Nanobody design against an Odoribacteraceae GIN domain protein

The starting design is a 118-residue nanobody modelled against an auto-transporter adhesin head GIN domain-containing protein from Odoribacteraceae, possibly a single domain of it. Every binding verdict comes from a computed assessment of the interface, and the structures too are predicted, not measured.

Target sequence: MKTILIISLLLLLQVDSKDCLKSADKIILKYAGFDLETIIEITPQHFDVAFTDDCYIKIYEDSIYINKILHLLKELKVQDRDSTFGINTRAKIEIYNAGKVCNIYLDQFTVLINGIEYKNTPELCAEFEKLQAKPLDD

Starting nanobody: EVQLVESGGGLVQPGGSLRLSCAASDYDLSKAWNGWYRQAPGKGREFVAAILKYGDTFYADSVKGRFTISRDNSKNTVYLQMNSLRAEDTAVYYCAAVYLKLRGPIYWGQGTQVTVSS

Predicted complex (target, then binder):
Amino acid sequence: MKTILIISLLLLLQVDSKDCLKSADKIILKYAGFDLETIIEITPQHFDVAFTDDCYIKIYEDSIYINKILHLLKELKVQDRDSTFGINTRAKIEIYNAGKVCNIYLDQFTVLINGIEYKNTPELCAEFEKLQAKPLDD
Amino acid sequence: EVQLVESGGGLVQPGGSLRLSCAASDYDLSKAWNGWYRQAPGKGREFVAAILKYGDTFYADSVKGRFTISRDNSKNTVYLQMNSLRAEDTAVYYCAAVYLKLRGPIYWGQGTQVTVSS
Repeated sequence: MKTILIISLLLLLQVDSKDCLKSADKIILKYAGFDLETIIEITPQHFDVAFTDDCYIKIYEDSIYINKILHLLKELKVQDRDSTFGINTRAKIEIYNAGKVCNIYLDQFTVLINGIEYKNTPELCAEFEKLQAKPLDD
Repeated sequence: EVQLVESGGGLVQPGGSLRLSCAASDYDLSKAWNGWYRQAPGKGREFVAAILKYGDTFYADSVKGRFTISRDNSKNTVYLQMNSLRAEDTAVYYCAAVYLKLRGPIYWGQGTQVTVSS
């Protein structure tokens, strides 16, 4: 009855968490540093405020680089559900497609996409670590 | 040499108030993340409050609504206003600062004792 309908509606809302990875016009990587020590834990919601001008930024508009990033994200495997802690966010990916944005949050071990935690990979971490070759602006 | 110096600790009755200060020398707190930690006897160092470079504040659940962190950039000083103090607030309180742009170390003060006792 009403309980069954509510459960069915909740199941429909858990469709593909990677749906926003099908295509993109632009991808922005924002990187604070996976080993960066801070005095507080940074939640996904606080990433932009915390690292306003203290992160490395790379913008991809070329299809070769966009597809590389999308591939790395599509290959991620769901993380062990026994984890009870959120991520201490050190990186963000903004995927733009047709005026809409999908935000993805990372630490060294975990990638959060639309509420689902995935296991990060050395290959995806390396794409961010390349950005740290330049010093941050003062 | 970078130094953080805490002051304002002391003995206070339950329900009382104290204001801690952390003054910095050779270090510009307005460009740093600043915070307070505390350590009770026999326990690890516990996060209390932080104020980020542009003024956003964060608090541990145990102190939210009772403690207020603030910064006066003209005095290069961070404050912790502690109200409605409880016995469990008894600890050594440490000031901390980090300058993220330089990937520098976290600097710590020497600590100031706060004792809440009747």

Numbering is sequential along each chain, not by an antibody scheme. The binder sits on a largely hydrophobic loop and the neighbouring helix. Its CDR1 Trp33 covers target Thr38, Ile39, Ile40, Ile42, Ala50 and Phe51, while framework Tyr37 hydrogen-bonds to the target's Ile39 backbone and Phe47 touches target Ile40. CDR2 runs along the helix to target Asp53 and Asp54, which form salt bridges with binder Lys53. From CDR3, Leu100 and Arg103 reach target Leu36.

Step 1. In CDR2, p.Leu52Phe is predicted to weaken binding. Leucine touches target Ala50, and the ring adds target Ile40 and Val49, while binder Ile106 picks up target Glu37. These gains do not explain the result, though the ring may compete with binder Trp33 for the same surface. The starting design stays.

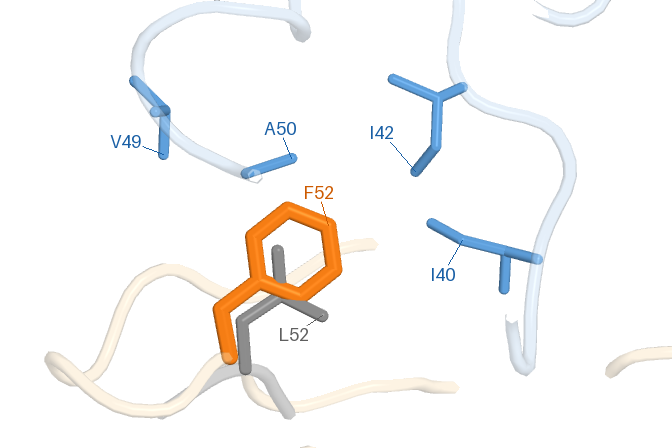
Binder p.Leu52Phe beside target Ile40, Ile42, Val49 and Ala50, with the old side chain gray, the new one orange and target residues blue. Only one of the repeated predictions is pictured each time, with dashes for its possible hydrogen bonds; some don't hold up in repeat predictions, and the text doesn't count them.

Step 2. Pairing p.Leu52Val with p.Arg103Val in CDR3 is expected to reduce affinity sharply. The model finds no reliable placement for this variant. Valine offers less reach toward target Ala50 and cannot reproduce Arg103's side-chain hydrogen bond to the target's Ala32 backbone. Either could matter, and both substitutions are dropped.

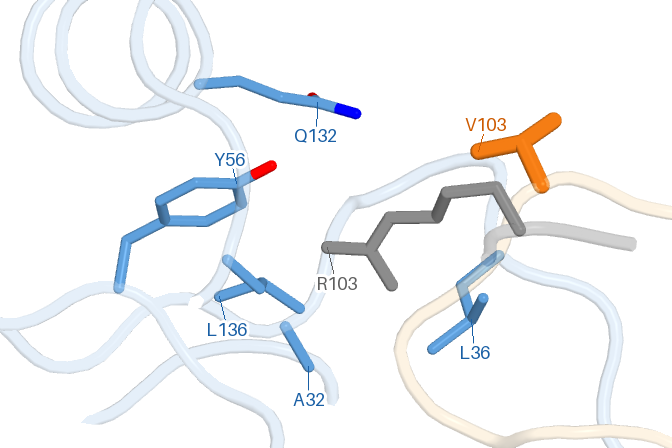
Binder p.Arg103Val, laid onto the earlier pose, near target Ala32, Leu36 and Gln132.

Step 3. With p.Leu102Val in CDR3, the modelled interaction is essentially unchanged. Neither side chain keeps a steady contact with the target, so shortening it presumably costs little. Leu102 stays.

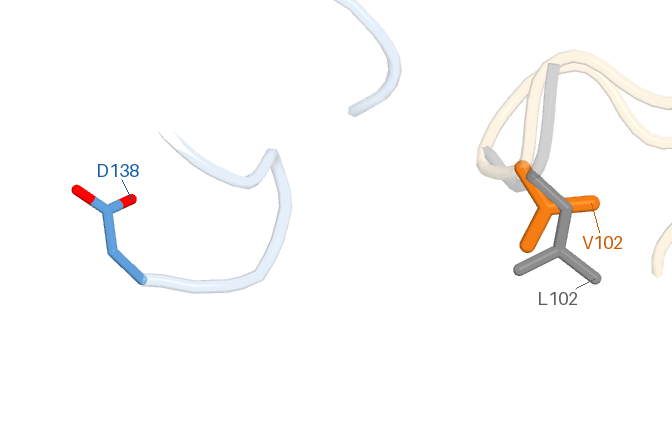
Binder p.Leu102Val near target Asp138.

Step 4. Together, p.Trp33Gln in CDR1 and p.Tyr54Pro in CDR2 are predicted to strengthen binding. Glutamine gives up much of tryptophan's coverage but keeps target Thr38 and Ile39 and hydrogen-bonds to the Ile39 backbone. Proline loses tyrosine's packing on target Thr52 and Asp53 and its hydrogen bond to the latter. Binder Val98 now meets target Thr38 and Ile39, and binder Ile106 moves from target Ile39 to Glu37. The loop may seat better against a slimmer side chain, but neither substitution is isolated. The pair becomes the best design so far.

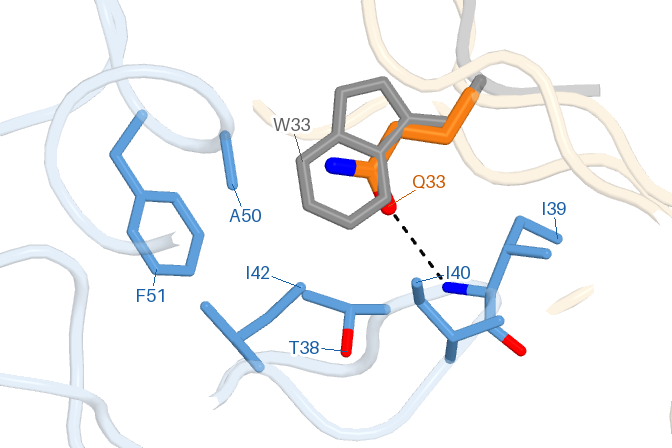
Binder p.Trp33Gln among target Thr38, Ile39, Ile40, Ile42, Ala50 and Phe51.

Step 5. In CDR3, p.Lys101Arg leaves predicted affinity about level. Arginine keeps the salt bridge to target Asp54 and the hydrogen bond to the target's Asp53 backbone, but loses lysine's contacts with target Asp137 and Asp138. Either positive side chain seems to suit this acidic patch. Lys101 is retained.

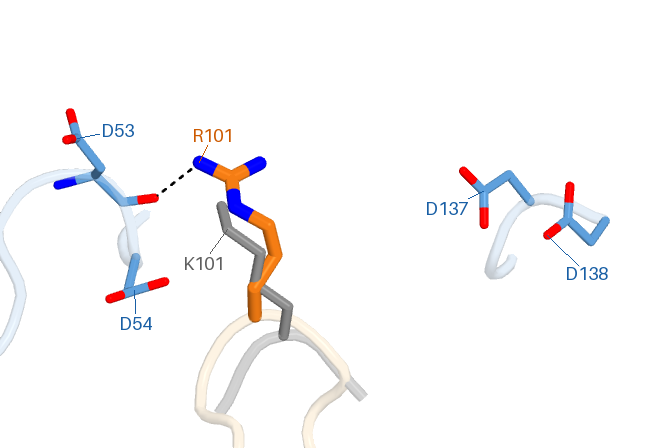
Binder p.Lys101Arg with target Asp53, Asp54, Asp137 and Asp138.

Step 6. With p.Arg103Leu, the modelled interaction gets much weaker. Arginine hydrogen-bonds to the target's Ala32 backbone and lies against Leu36, whereas leucine only grazes these and target Gln132. Binder Val98 also loses target Thr38, and binder Lys101 loses target Asp137. Arginine's length and polar tip probably help hold CDR3 in place, and it stays.

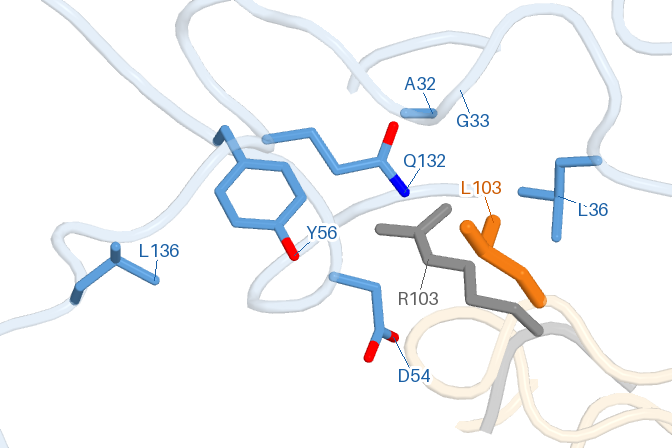
Binder p.Arg103Leu near target Ala32, Leu36 and Gln132.

Step 7. The CDR3 substitution p.Leu100Pro is expected to reduce affinity. Leucine rests on target Leu36, Phe51 and Asp54, while proline merely brushes target Leu36 and Glu37, and binder Lys101 again loses target Asp137. Proline likely lacks the reach to fill this site and may constrain the loop. Leu100 stays.

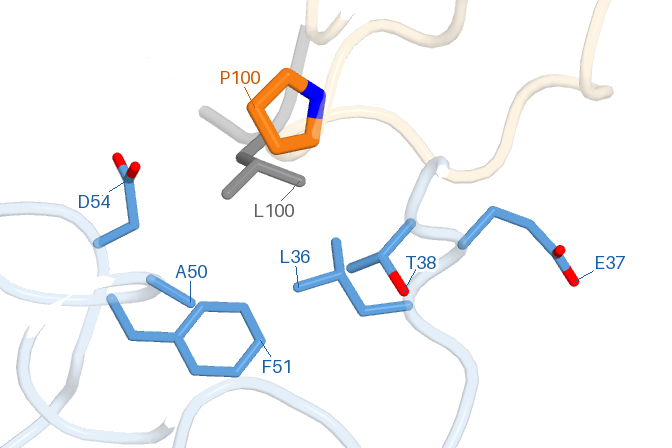
Binder p.Leu100Pro near target Leu36, Glu37, Phe51 and Asp54.

Step 8. Tried again, now alongside Gln33 and Pro54, p.Leu52Phe is predicted to strengthen binding. The ring extends leucine's contact with target Ala50 to Ile40, Ile42 and Val49, although binder Lys101 stops packing against target Asp137. Trp33 once covered target Ile40 and Ile42, so its removal plausibly leaves room for the ring, which would explain the reversal from step 1. Phe52 is carried forward.

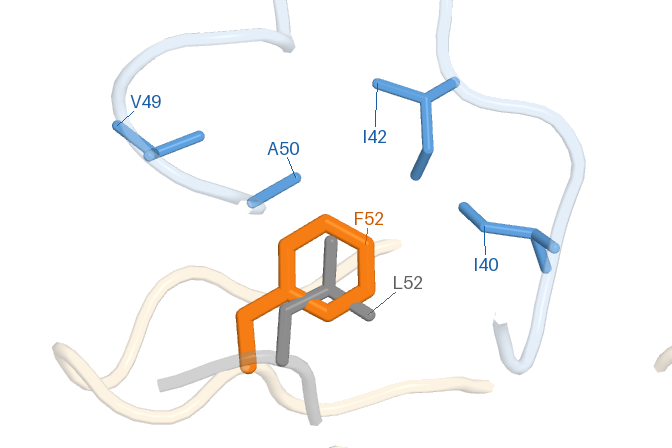
Binder p.Leu52Phe beside target Ile40, Ile42, Val49 and Ala50.

Step 9. With p.Tyr99Asn in CDR3, the modelled interaction gets stronger. Tyrosine only skims target Asp138, asparagine has no lasting target contact, and binder Gln33 loses target Thr38. The contacts do not account for the gain. Asn99 joins the best design so far.

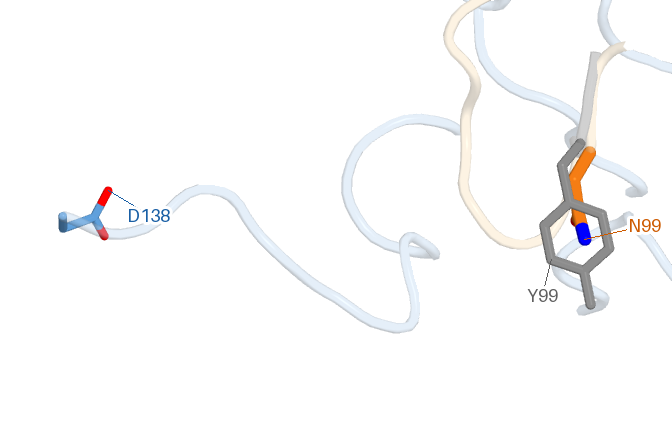
Binder p.Tyr99Asn near target Asp138.

Step 10. Combining p.Gln33Phe and p.Arg103Ile is predicted to weaken binding greatly. No dependable pose emerges. Neither new side chain can hydrogen-bond, as Gln33 does to the target backbone at Ile39 and Ala50, and Arg103 does at Ala32. Step 6 suggests that losing arginine could suffice, so the cost of Phe33 is unknown. Neither is kept.

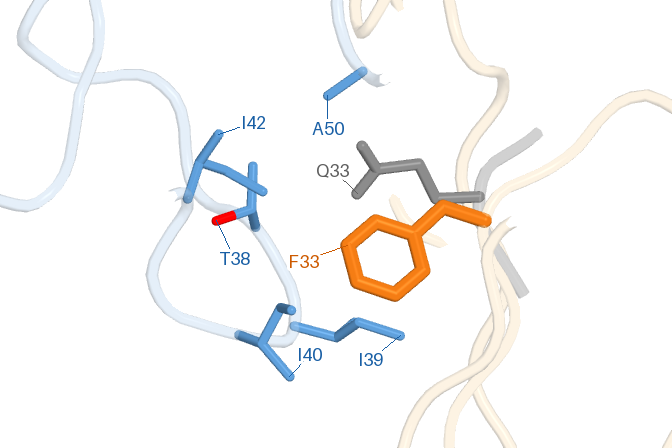
Binder p.Gln33Phe with target Thr38, Ile39, Ile40, Ile42 and Ala50.

Step 11. The pair p.Ala50Phe in CDR2 and p.Leu100Arg is expected to reduce affinity severely. The complex again has no trustworthy pose. Binder Ala50 lies just within reach of target Ile39 and Ile40, where a ring may not fit, and arginine would bring a charge to leucine's place against target Leu36 and Phe51. The effects cannot be separated, and both substitutions are discarded.

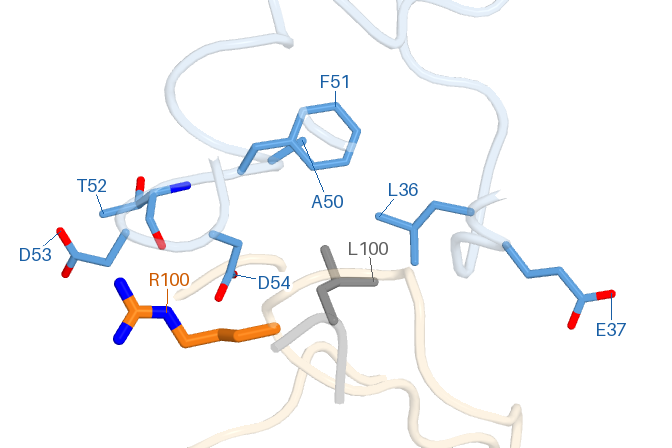
Binder p.Leu100Arg, laid onto the earlier pose, near target Leu36, Phe51 and Asp54.

Step 12. With p.Lys101Asp and p.Arg103Asp, the modelled interaction gets weaker. Binder Asp101 replaces the salt bridge to target Asp54 with a likely repulsion and loses the hydrogen bond to the target's Asp53 backbone. Binder Asp103 loses the bond to target Ala32 and hardly reaches Leu36. New contacts, binder Gln33 with target Thr38 and binder Val98 with target Glu37, may soften the loss, though why it is milder than in step 6 is unclear. Both basic residues stay.

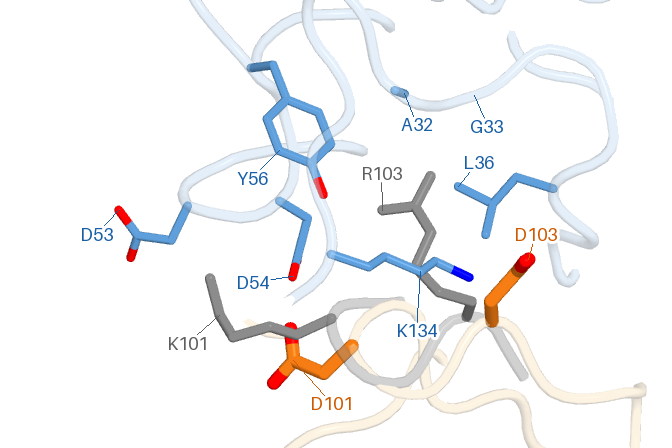
Binder p.Lys101Asp and p.Arg103Asp near target Ala32, Leu36, Asp53 and Asp54.

Step 13. In CDR2, p.Phe52His with p.Lys53Asn is predicted to weaken binding drastically. The model cannot place the binder with confidence. A more polar ring probably suits target Ile40, Ile42, Val49 and Ala50 poorly, and neutral asparagine cannot keep lysine's salt bridge to target Asp54. Either may be responsible, and neither is adopted.

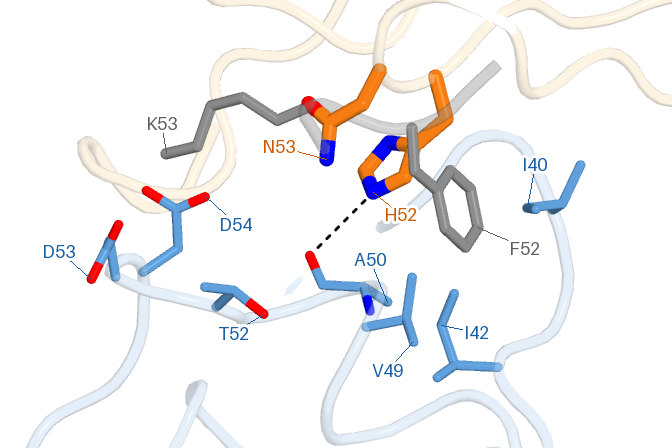
Binder p.Phe52His and p.Lys53Asn with target Ile40, Ile42, Val49, Ala50 and Asp54.

Step 14. When p.Phe52His is paired with p.Leu100Ile, the modelled interaction gets far weaker. Histidine touches target Ala50 and hydrogen-bonds to its backbone but abandons Ile40, Ile42 and Val49. Isoleucine keeps target Leu36 and Phe51, trading Asp54 for Thr38. Binder Gln33, Lys53 and Asp56 lose their links to target Ala50, Asp54 and Val49, respectively. The lost hydrophobic cover makes histidine the likelier cause, though it is not isolated. Both are dropped.

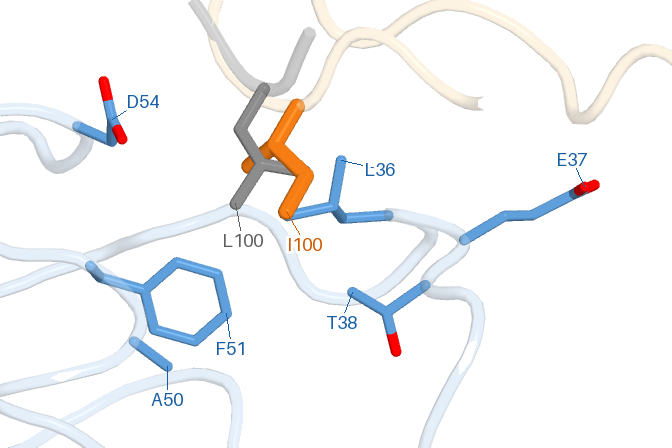
Binder p.Leu100Ile near target Leu36, Thr38, Phe51 and Asp54.

Step 15. The CDR2 substitution p.Phe58Trp is expected to reduce affinity. Tryptophan keeps target Ile40 and His46 and adds Val49, but binder Lys53 loses its salt bridge to target Asp54. The larger ring may nudge CDR2 out of position. Phe58 remains in the best design so far.

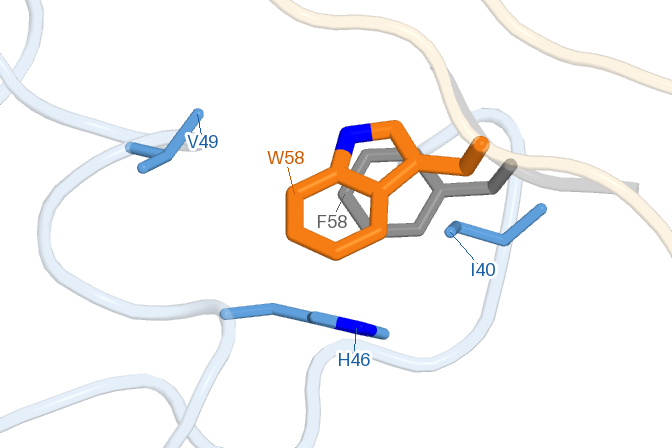
Binder p.Phe58Trp beside target Ile40, His46 and Val49.

Step 16. At the base of CDR3, p.Ala96Val makes no appreciable difference to predicted binding. Valine turns a glancing contact with target Ile39 into real packing, but binder Gln33 and Val98 already attend to that residue, so perhaps little is left to gain. Ala96 stays.

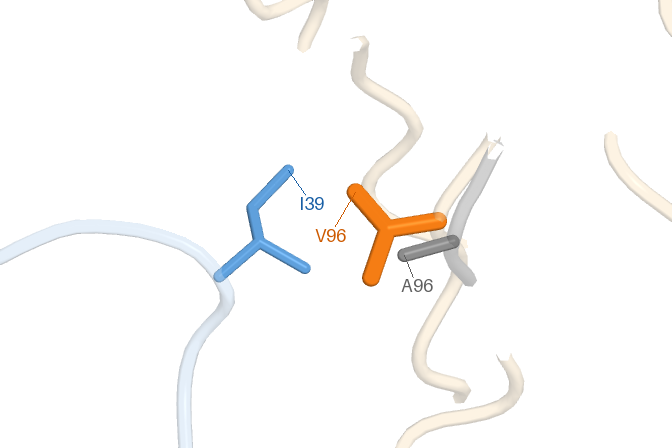
Binder p.Ala96Val beside target Ile39.

Step 17. With p.Phe52Glu, binding is predicted to weaken greatly. Glutamate retains target Ile40 but loses Ile42, Val49 and Ala50. Binder Gln33 loses its hydrogen bond to the target's Ala50 backbone, and binder Asp56 and Leu100 lose target Val49 and Asp54, respectively. A carboxylate on this nonpolar patch is probably costly to strip of water and seems to loosen its neighbours. Phe52 stays.

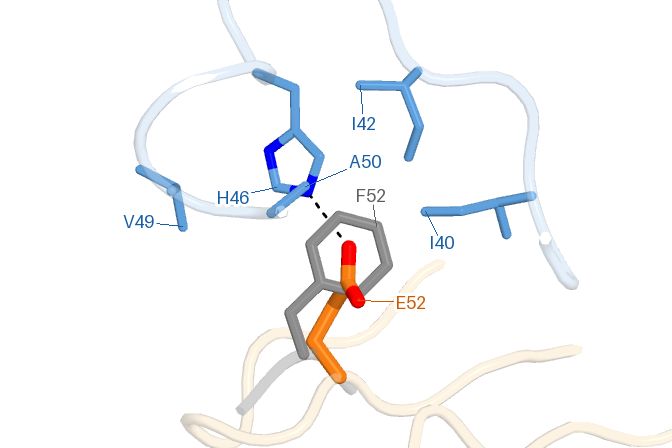
Binder p.Phe52Glu with target Ile40, Ile42, Val49 and Ala50.

Step 18. Together, p.Pro54Leu and p.Phe58Val in CDR2 are expected to enhance affinity. Leucine rests on target Thr52, which proline only grazes. Valine keeps target Ile40 and His46 with less bulk, and binder Phe52 now reaches His46 too. CDR2 may fit the helix more closely, though the credit cannot be divided. Both are kept.

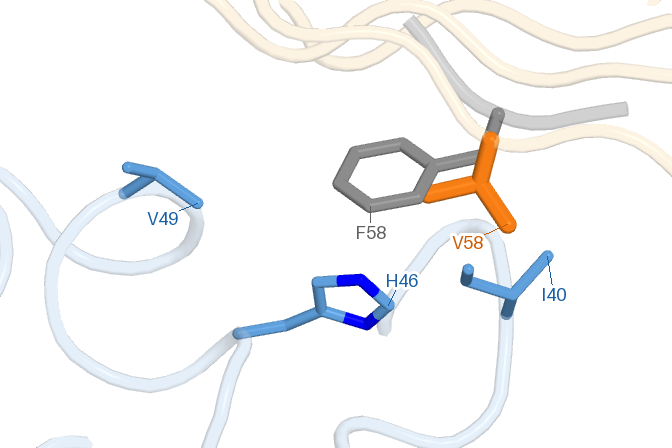
Binder p.Phe58Val beside target Ile40, His46 and Val49.

The best design overall carries p.Trp33Gln, p.Leu52Phe, p.Tyr54Leu, p.Phe58Val and p.Tyr99Asn. Its interface is modelled with confidence, and it is predicted to bind far more strongly than the starting design.

Final nanobody: EVQLVESGGGLVQPGGSLRLSCAASDYDLSKAQNGWYRQAPGKGREFVAAIFKLGDTVYADSVKGRFTISRDNSKNTVYLQMNSLRAEDTAVYYCAAVNLKLRGPIYWGQGTQVTVSS

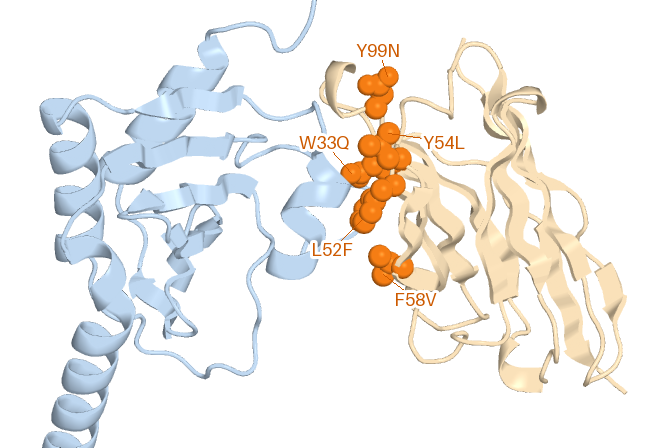
The final complex, target pale blue and binder pale orange, with side chains that differ from the start as orange spheres.

The predictions favor hydrophobic cover flanked by hydrogen bonds to the target backbone. Binder Phe52 covers target Ile40, Ile42, His46, Val49 and Ala50, but helps only in the design where Gln33 and Pro54 have replaced the original aromatics. Binder Gln33 bonds to the target backbone at Ile39 and Ala50, supported by binder Tyr37 at Ile39. Binder Leu100 supplies aliphatic reach to target Leu36 and Phe51, and long, polar Arg103 ties down the target's Ala32 backbone. Target Asp54 appears to want positive partners, supplied by binder Lys53 and either lysine or arginine at 101. Binder Leu54 and Val58 are favored as a pair, and Asn99 for unclear reasons, while the conservative changes at 96 and 102 matter little.

The models argue against replacing Arg103, and against glutamate at binder position 52, proline at 100 and tryptophan at 58. Histidine at 52, phenylalanine at 33 or 50, arginine at 100 and loss of positive charge at 53 or 101 are also suspect, though each is seen only in combination. Extra contact alone does not ensure stronger predicted binding, so the predictions favor side chains that leave their neighbours' interactions intact.